Researcher: A phenylalanine on the helix near the start of the target stands out at this site, an aromatic ring close to charged side chains. The target is a bacterial SCP orthologue domain-containing protein from Actinomycetota, possibly just one domain of it, and the binder is a nanobody.

The target sequence is: MVRTAVRFTLEELAERAPGRSVEIRVPPHGAVQAIEGPRHTRGTPPNVVETDGETWLGLVTGRIAWDEAVADGRVRASGERADLGGHVPFGPRFTG

The starting nanobody is: QVQLVESGGGMVQPGGSLRLSCAASGFTFDPLSESWVRRAPGKGPEWVSYIFVKIGYTIYADSVKGRFTISRDNAKNTLYLQMNSLKPEDTALYYCAREDKYDGRYSFYWGQGTQVTVSS

Modelled complex:
């Protein structure tokens, strides 16, 4: 079920934010390209977000904050545009 | 008009159980996701449980894992939260929330809440 949920939410991200500027990897379950911006070209560093299934699902649901997960190493974000802070969680954030 | 209406709250002693319901009416689309969120006195909102409706995948906050169960009756368009082994810290106003997806557009709804009070 984790694999199905990860693939479902990765595909949903790609639908919410279509593009090829960032690759989001959640091994071993799946990966997508998403987010509008310049496409990666050969010879430049790619924009990659890599994390595990539990962390990914936490980000999508709002259980885990993007900035915290990057700061503590649960998410590896490399490249100038590898930032999902405006795209997770899905739905509006609670502001209190 | 579209509505989410929570029910099933009340007063219960520690260790007790309650089942919350969230009845959805006026909706013509399948939900993308549904969730339970609670707001304890003097605190901000805390999500409790989440379900991706199409695939049936459920997720829980660590504080309720093993004690609470989210479920859905698709025929009745009703979301449930079974709460067992209740503790005083579970005292809160409980809301259901729903995100719908239609034609590439996303809409978010929530109800008025139902009060759960856990006290000796």
């Amino acid at each position: 079920m984790v694999r199905t949920a990860v693939r479902f939410t990765l595909e949903e991200l790609a639908e919410r934010a279509p593009g090829r500027s960032v690759e989001i990897r959640v091994p071993p379950h799946g990966a997508v390209q998403a987010i509008e911006g310049p496409r990666h070209t050969r010879g430049t560093p790619p924009n990659v977000v890599e994390t595990d299934g539990e962390t990914w699902l936490g980000l999508v649901t709002g259980r885990i904050a993007w900035d915290e997960a990057v700061a503590d190493g649960r998410v590896r974000a490399s490249g100038e545009r590898a930032d999902l802070g405006g795209h997770v969680p899905f739905g509006p954030r609670f502001t209190g | 008009q579209v509505q989410l209406v929570e029910s099933g709250g009340g007063m219960v002693q520690p260790g007790g159980s309650l089942r919350l319901s969230c009845a959805a009416s006026g909706f013509t689309f399948d939900p993308l996701s549904e969730s339970w969120v609670r707001r304890a006195p003097g605190k901000g909102p805390e999500w409790v449980s989440y379900i991706f409706v199409k695939i049936g995948y459920t997720i829980y906050a660590d504080s309720v894992k093993g004690r609470f169960t989210i479920s859905r009756d698709n025929a009745k368009n009703t979301l449930y939260l079974q709460m067992n082994s209740l503790k005083p810290e579970d005292t809160a106003l409980y809301y259901c929330a729903r995100e719908d997806k239609y034609d590439g557009r996303y809409s978010f709804y929530w109800g008025q809440g139902t009060q759960v009070t856990v006290s000796s």

How do they meet?

Modeller: Every structure and outcome here is a prediction, with no measured affinity behind it. Numbering runs sequentially along each chain, without an antibody scheme. The binder's CDR2 loop lies against target helices around Phe8 and Thr61, while Leu32 in CDR1 touches target Phe8 and Glu12. In CDR3, Glu99 forms a salt bridge with target Arg16, and Lys101 pairs with target Glu12 and Glu15. The framework covers target Phe94. Each design is built on and compared with the best so far, called the template.

Researcher: What happens with Phe52→Thr and Ile59→Glu in the binder's CDR2?

Modeller: Predicted binding is much weaker. Phe52 rests on target Phe8, Thr9 and Thr61, whereas Ile59 only grazes the surface. Losing the ring may cost nonpolar packing, but the design has no reliable placement, and neither substitution can be singled out.

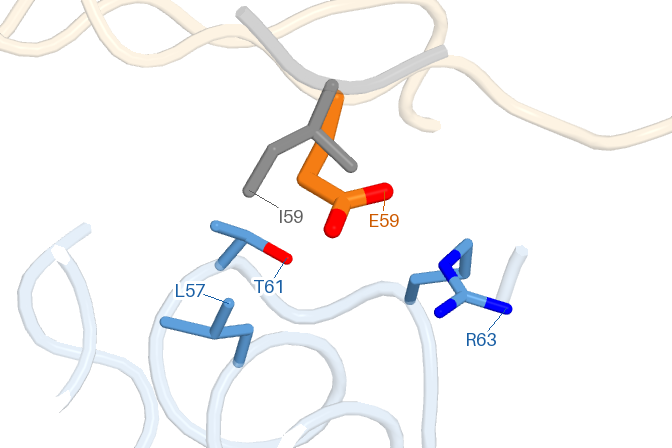
Ile59→Glu, with the old side chain in gray, the new one in orange, and target Leu57, Thr61 and Arg63 in blue. The close-ups each come from a single predicted structure, whose polar contacts are dashed; the text counts only contacts that most of the models share.

Researcher: And Ile55→Met in CDR2 with Glu99→Gln in CDR3?

Modeller: The predicted effect is strongly negative, and the binder's position becomes uncertain. Flexible methionine replaces a branched side chain lying on target Thr4, Ala5 and Phe8, and glutamine lacks the charge that pairs with target Arg16. Either could matter.

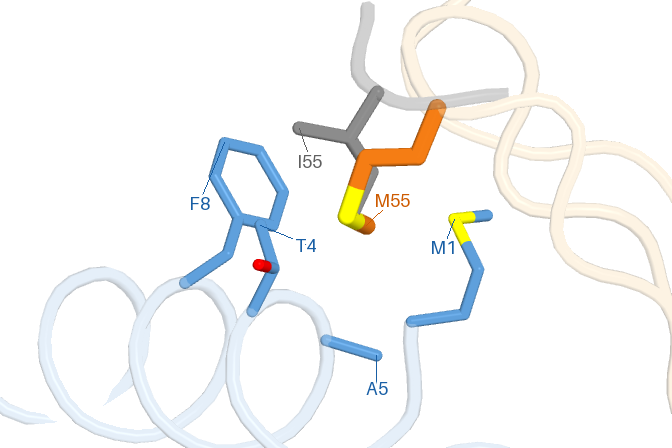
Ile55→Met beside target Met1, Thr4, Ala5 and Phe8.

Researcher: What about Ile59→Val in CDR2 with Lys101→Gln in CDR3?

Modeller: Predicted binding is weaker, again without a dependable pose. Valine shortens a marginal side chain, while neutral glutamine cannot keep the salt bridges to target Glu12 and Glu15. The lost charge is a plausible but unisolated cause.

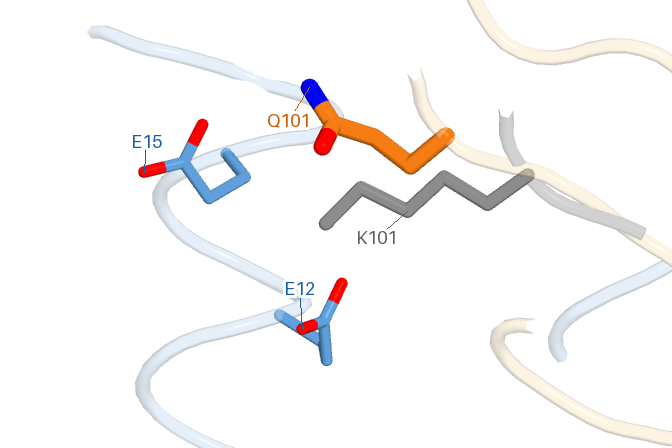
Lys101→Gln beside target Glu12 and Glu15.

Researcher: How does Phe52→Ile fare alone?

Modeller: Predicted binding is about the same, so the template stays. Isoleucine keeps target Phe8 but releases Thr9 and Thr61, while binder Lys54 gains contact with that ring. A smaller hydrophobic residue apparently suffices.

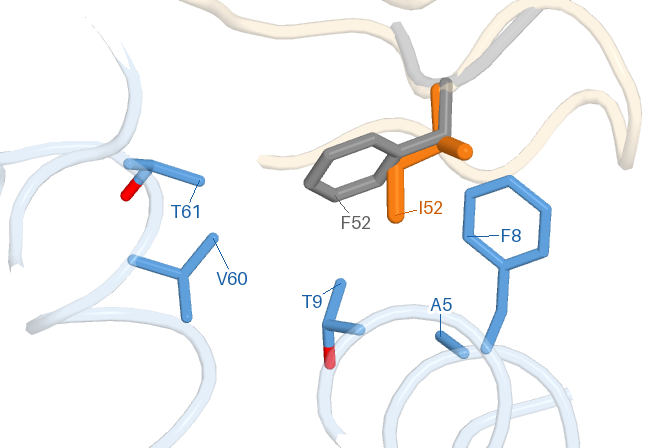
Phe52→Ile among target Phe8, Thr9 and Thr61.

Researcher: What of Ser33→Asn in CDR1 with Phe108→Val in CDR3?

Modeller: The predicted effect is positive, and this becomes the template. Valine touches target Gly91 as well as Pro92, and asparagine brushes that loop where serine has no steady contact. Binder Tyr50 gains a hydrogen bond to the backbone of target Phe90, and binder Trp47 reaches target Phe94. Binder Leu32 loses its contacts, and binder Lys54 replaces Phe52 against target Phe8. Together, the substitutions may let the nanobody settle closer to the loop.

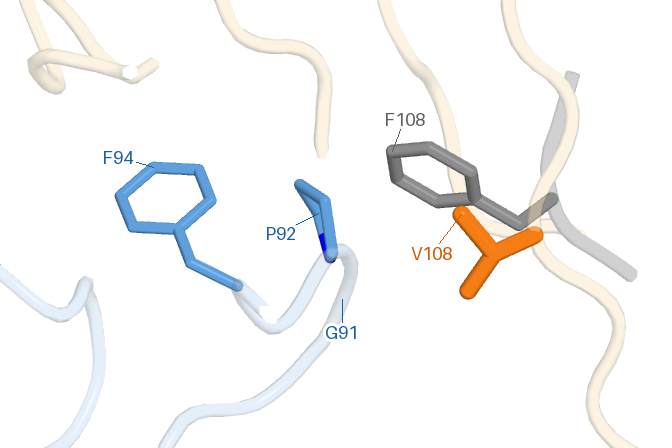
Phe108→Val beside target Gly91, Pro92 and Phe94.

Researcher: And Asn33→Leu in CDR1 with Ile59→Phe in CDR2?

Modeller: Predicted binding is weaker. Leucine presses on target Phe90 and Gly91, which asparagine only brushes, and phenylalanine touches target Leu57 as well as Thr61. These added contacts do not explain the decline.

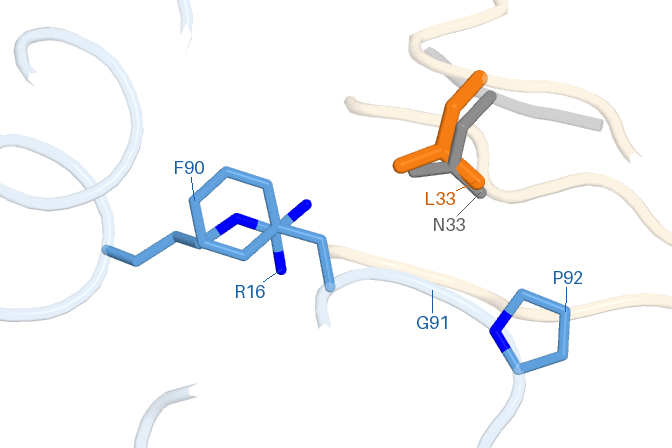
Asn33→Leu near target Arg16, Phe90, Gly91 and Pro92.

Researcher: What follows from Tyr50→Trp in CDR2 and Tyr106→Arg in CDR3?

Modeller: A large negative effect is predicted. Tryptophan touches target Thr61 and Phe90 but lacks tyrosine's backbone hydrogen bond. Arginine gains salt bridges with target Glu12 and Glu15, yet puts positive charge beside target Arg16, where the tyrosine rests. The lost bond and repulsion may outweigh the gains.

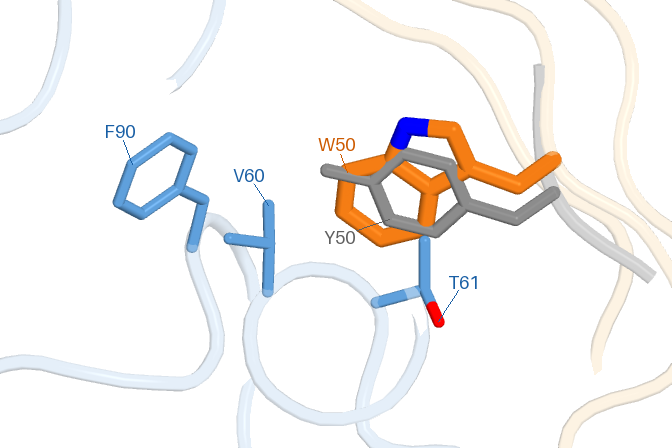
Tyr50→Trp beside target Val60, Thr61 and Phe90.

Researcher: And Tyr50→Lys by itself?

Modeller: The predicted effect is roughly neutral, so tyrosine stays. Lysine also lies on target Thr61 and hydrogen-bonds to the Phe90 backbone, suggesting that reach and a suitable donor matter more than a ring.

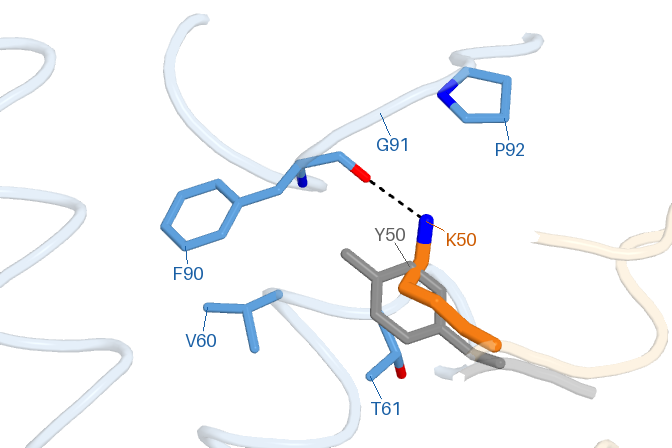
Tyr50→Lys near target Thr61, Phe90 and Pro92.

Researcher: How about Phe52→Tyr with Glu99→Gly?

Modeller: Predicted binding is far weaker, with no trustworthy pose. Tyrosine adds a hydroxyl to a ring lying against target Thr9, Val60 and Thr61. Glycine removes the side chain that pairs with target Arg16 and, in this template, hydrogen-bonds to the Gly91 backbone. Both may contribute.

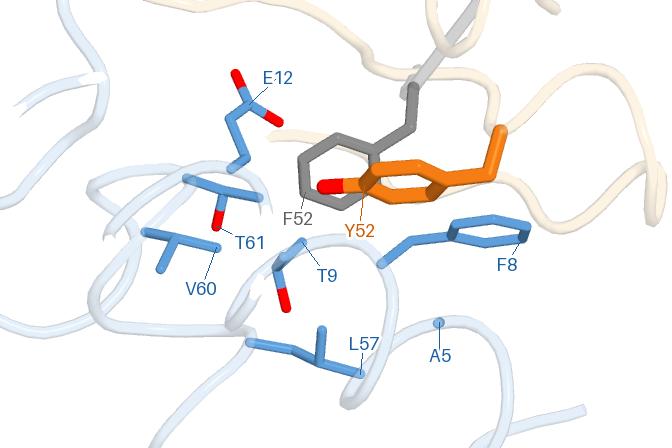
Phe52→Tyr among target Phe8, Thr9, Val60 and Thr61.

Researcher: What does the reversion Asn33→Ser do alongside Val108→Tyr?

Modeller: The predicted effect is strongly negative. Serine loses the light touch on the loop, while tyrosine still meets target Gly91 and Pro92. Binder Tyr50 loses its backbone bond, and binder Trp47 leaves target Phe94. This resembles the starting interface, perhaps because a bulky ring again occupies position 108.

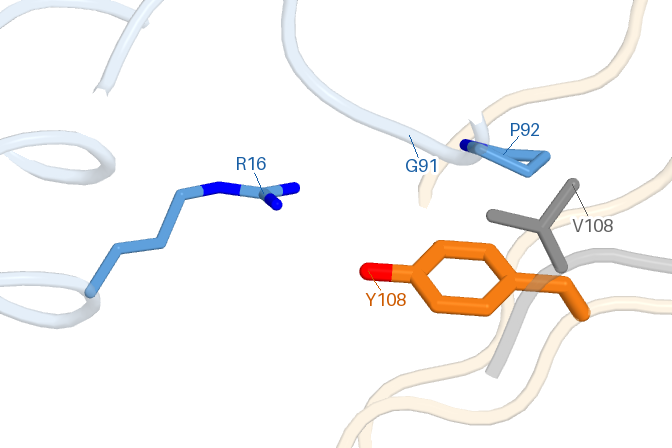
Val108→Tyr near target Arg16, Gly91 and Pro92.

Researcher: And Glu99→Ile alone?

Modeller: Predicted binding is much weaker, and no convincing complex emerges. Isoleucine can neither pair with target Arg16 nor offer a side-chain hydrogen bond to the Gly91 backbone. This design isolates the glutamate and suggests that its polar contacts anchor the binder.

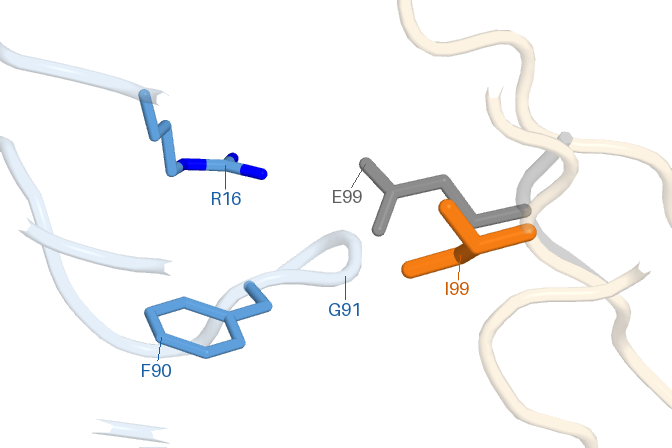
Glu99→Ile beside target Arg16, Phe90 and Gly91.

Researcher: What about Ile59→Arg in CDR2?

Modeller: Predicted binding is essentially unchanged, and isoleucine stays. Arginine keeps the contact with target Thr61 and adds a salt bridge to target Glu54, but the like charge of nearby target Arg63 may cancel that gain.

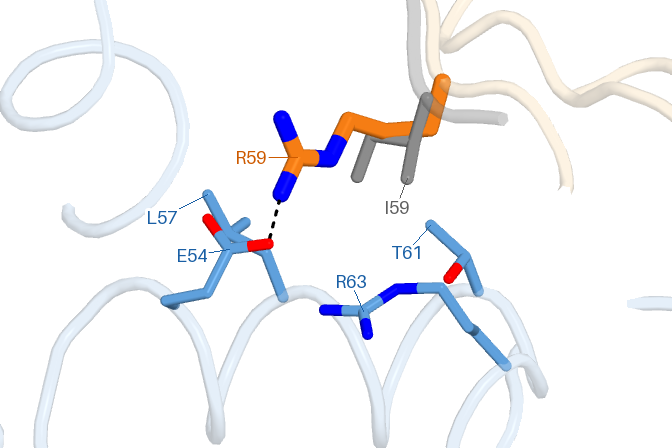
Ile59→Arg among target Glu54, Thr61 and Arg63.

Researcher: And Phe52→Asn with Tyr57→Leu, both in CDR2?

Modeller: Much weaker binding is predicted. Asparagine gives up the ring's packing and only skims target Phe8 and Glu12. The new leucine keeps target Ala5 but loses target Met1 and Leu57, and binder Tyr50 loses its backbone bond. The smaller pair probably covers the helices poorly.

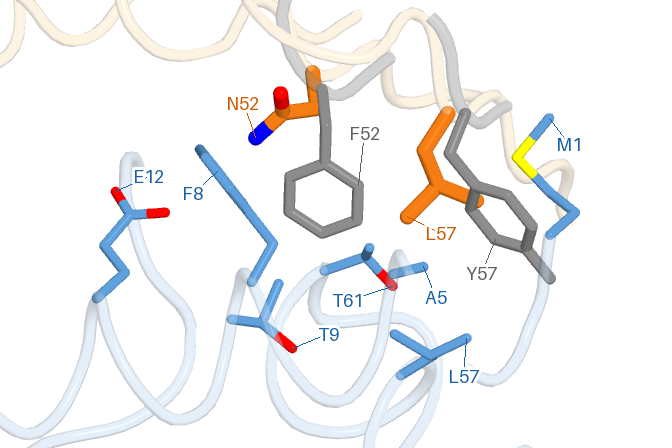
Tyr57→Leu and Phe52→Asn near target Met1, Ala5, Phe8 and Leu57.

Researcher: How does Tyr57→Trp fare with Val108→Ala?

Modeller: The predicted effect is negative. Tryptophan trades target Met1 for Thr61, while alanine retains target Pro92 but loses Gly91. Alanine may be too small, though its effect cannot be separated from tryptophan's.

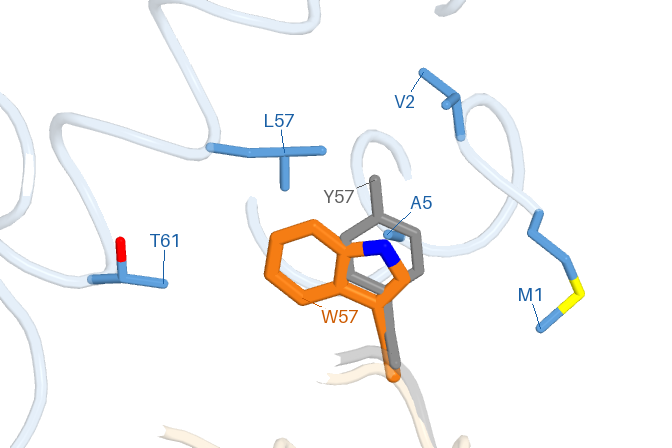
Tyr57→Trp beside target Met1, Ala5, Leu57 and Thr61.

Researcher: What does Ile55→Arg do in CDR2?

Modeller: It makes predicted binding far weaker. Arginine keeps target Phe8 and forms salt bridges with Glu12 and Glu15, but leaves Ala5. Binder Phe52 also comes away from target Val60 and Thr61. The new charge pairs seem to draw the loop out of its packed position.

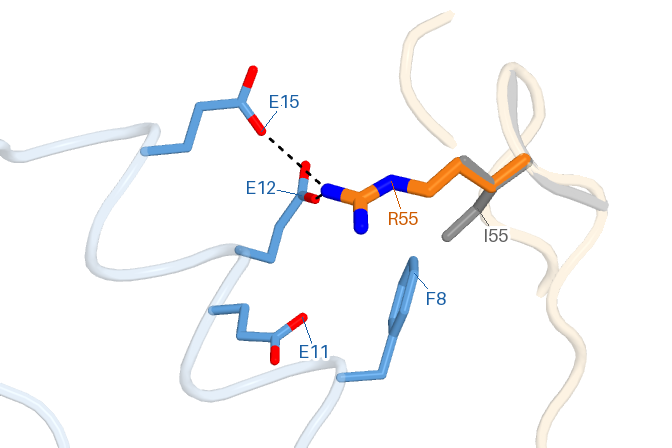
Ile55→Arg near target Phe8, Glu12 and Glu15, with the old binder laid onto the new pose.

Researcher: And Tyr102→Ile with Ser107→Arg, both in CDR3?

Modeller: Predicted binding is stronger, and both enter the template. Neither position has a steady target contact before or after, so the contacts leave this gain unexplained.

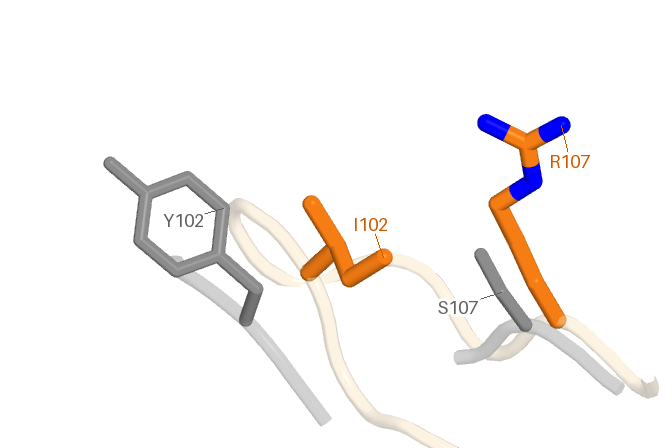
Tyr102→Ile and Ser107→Arg, with no target residue close enough to be drawn.

Researcher: What about Asn33→Arg together with Tyr50→Lys?

Modeller: The predicted effect is strongly negative. Arginine pairs with target Glu12 but sits near positively charged Arg16. Lysine now misses the bond to the target's Phe90 backbone, and binder Tyr57 leaves target Met1 and Ala5. Since lysine alone is tolerated in the previous template, arginine or the combination is the likelier cause.

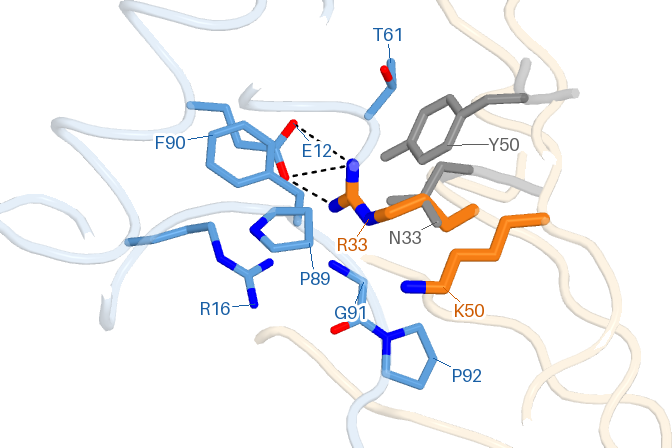
Asn33→Arg and Tyr50→Lys near target Glu12, Arg16, Thr61 and Phe90.

Researcher: And Ile55→Leu with Tyr106→Thr?

Modeller: Predicted binding is much weaker. Leucine preserves the contacts with target Ala5 and Phe8, but threonine scarcely reaches target Arg16. Losing the ring against that arginine may be the cost, although leucine's different shape could also count.

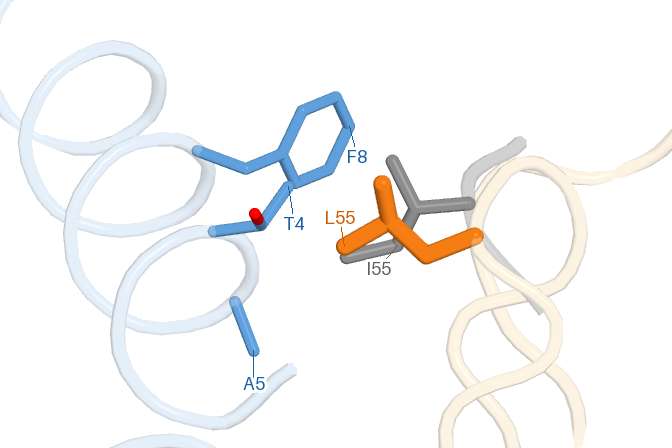
Ile55→Leu beside target Thr4, Ala5 and Phe8.

Researcher: What does Phe52→Ile do in the current template?

Modeller: Here the predicted effect is positive, and the substitution is kept. Isoleucine rests on target Phe8 instead of Thr9, Val60 and Thr61, while binder Ile59 shifts from target Leu57 to Arg63. The same substitution is neutral in the starting design, so its value appears to depend on the intervening changes.

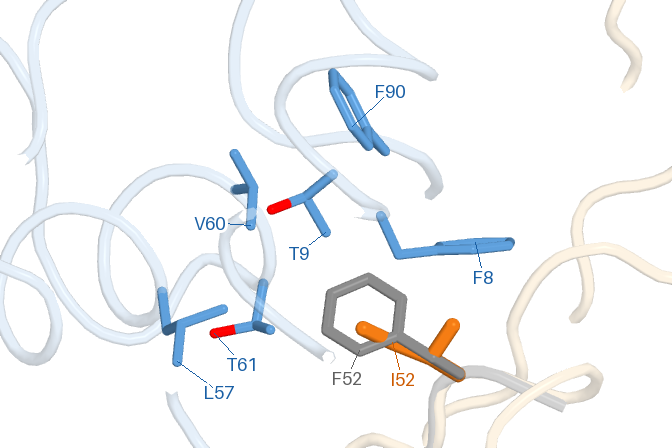
Phe52→Ile among target Phe8, Thr9, Val60 and Thr61.

Researcher: Which design is best overall?

Modeller: That one, with far stronger predicted binding than the start and a confidently modelled interface. It carries Ser33→Asn, Phe52→Ile, Tyr102→Ile, Ser107→Arg and Phe108→Val.

Its sequence is: QVQLVESGGGMVQPGGSLRLSCAASGFTFDPLNESWVRRAPGKGPEWVSYIIVKIGYTIYADSVKGRFTISRDNAKNTLYLQMNSLKPEDTALYYCAREDKIDGRYRVYWGQGTQVTVSS

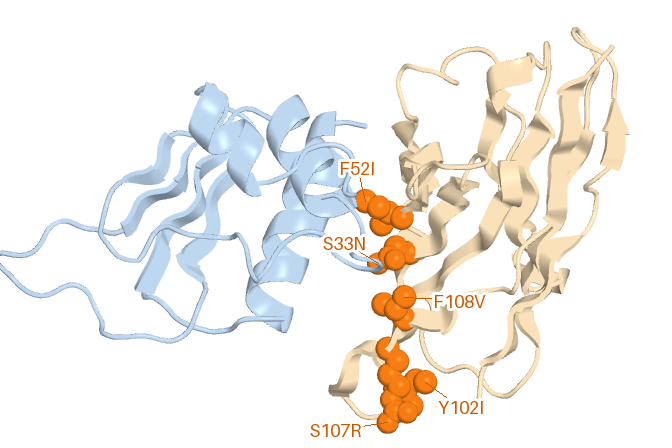
The whole final complex, with the target in pale blue, the binder in pale orange and the side chains that differ from the start as orange spheres.

Researcher: So what does this target want from a binder?

Modeller: The predictions favor glutamate at binder position 99, joining target Arg16 and the Gly91 backbone. They also favor a long hydrogen-bond donor such as tyrosine at 50 for the target's Phe90 backbone, and isoleucines at 52 and 55 around target Phe8. The framework's Val37, Pro45, Trp47 and Trp110 cover target Phe94, though none is varied.

Paired substitutions give less certain support to binder Tyr57 on the helices, Lys101 near target Glu15, Tyr106 against target Arg16, and Asn33 with compact Val108 at the target's loop. Binder Ile102 and Arg107 are favored together without steady contact.

The predictions argue against removing the acid at binder position 99 or placing arginine at 55, and more tentatively against polar residues at 52, bulky rings at 108 and positive charge beside target Arg16. Extra salt bridges alone do not bring stronger predicted binding here; the favored designs keep both the nonpolar packing and the backbone hydrogen bonds.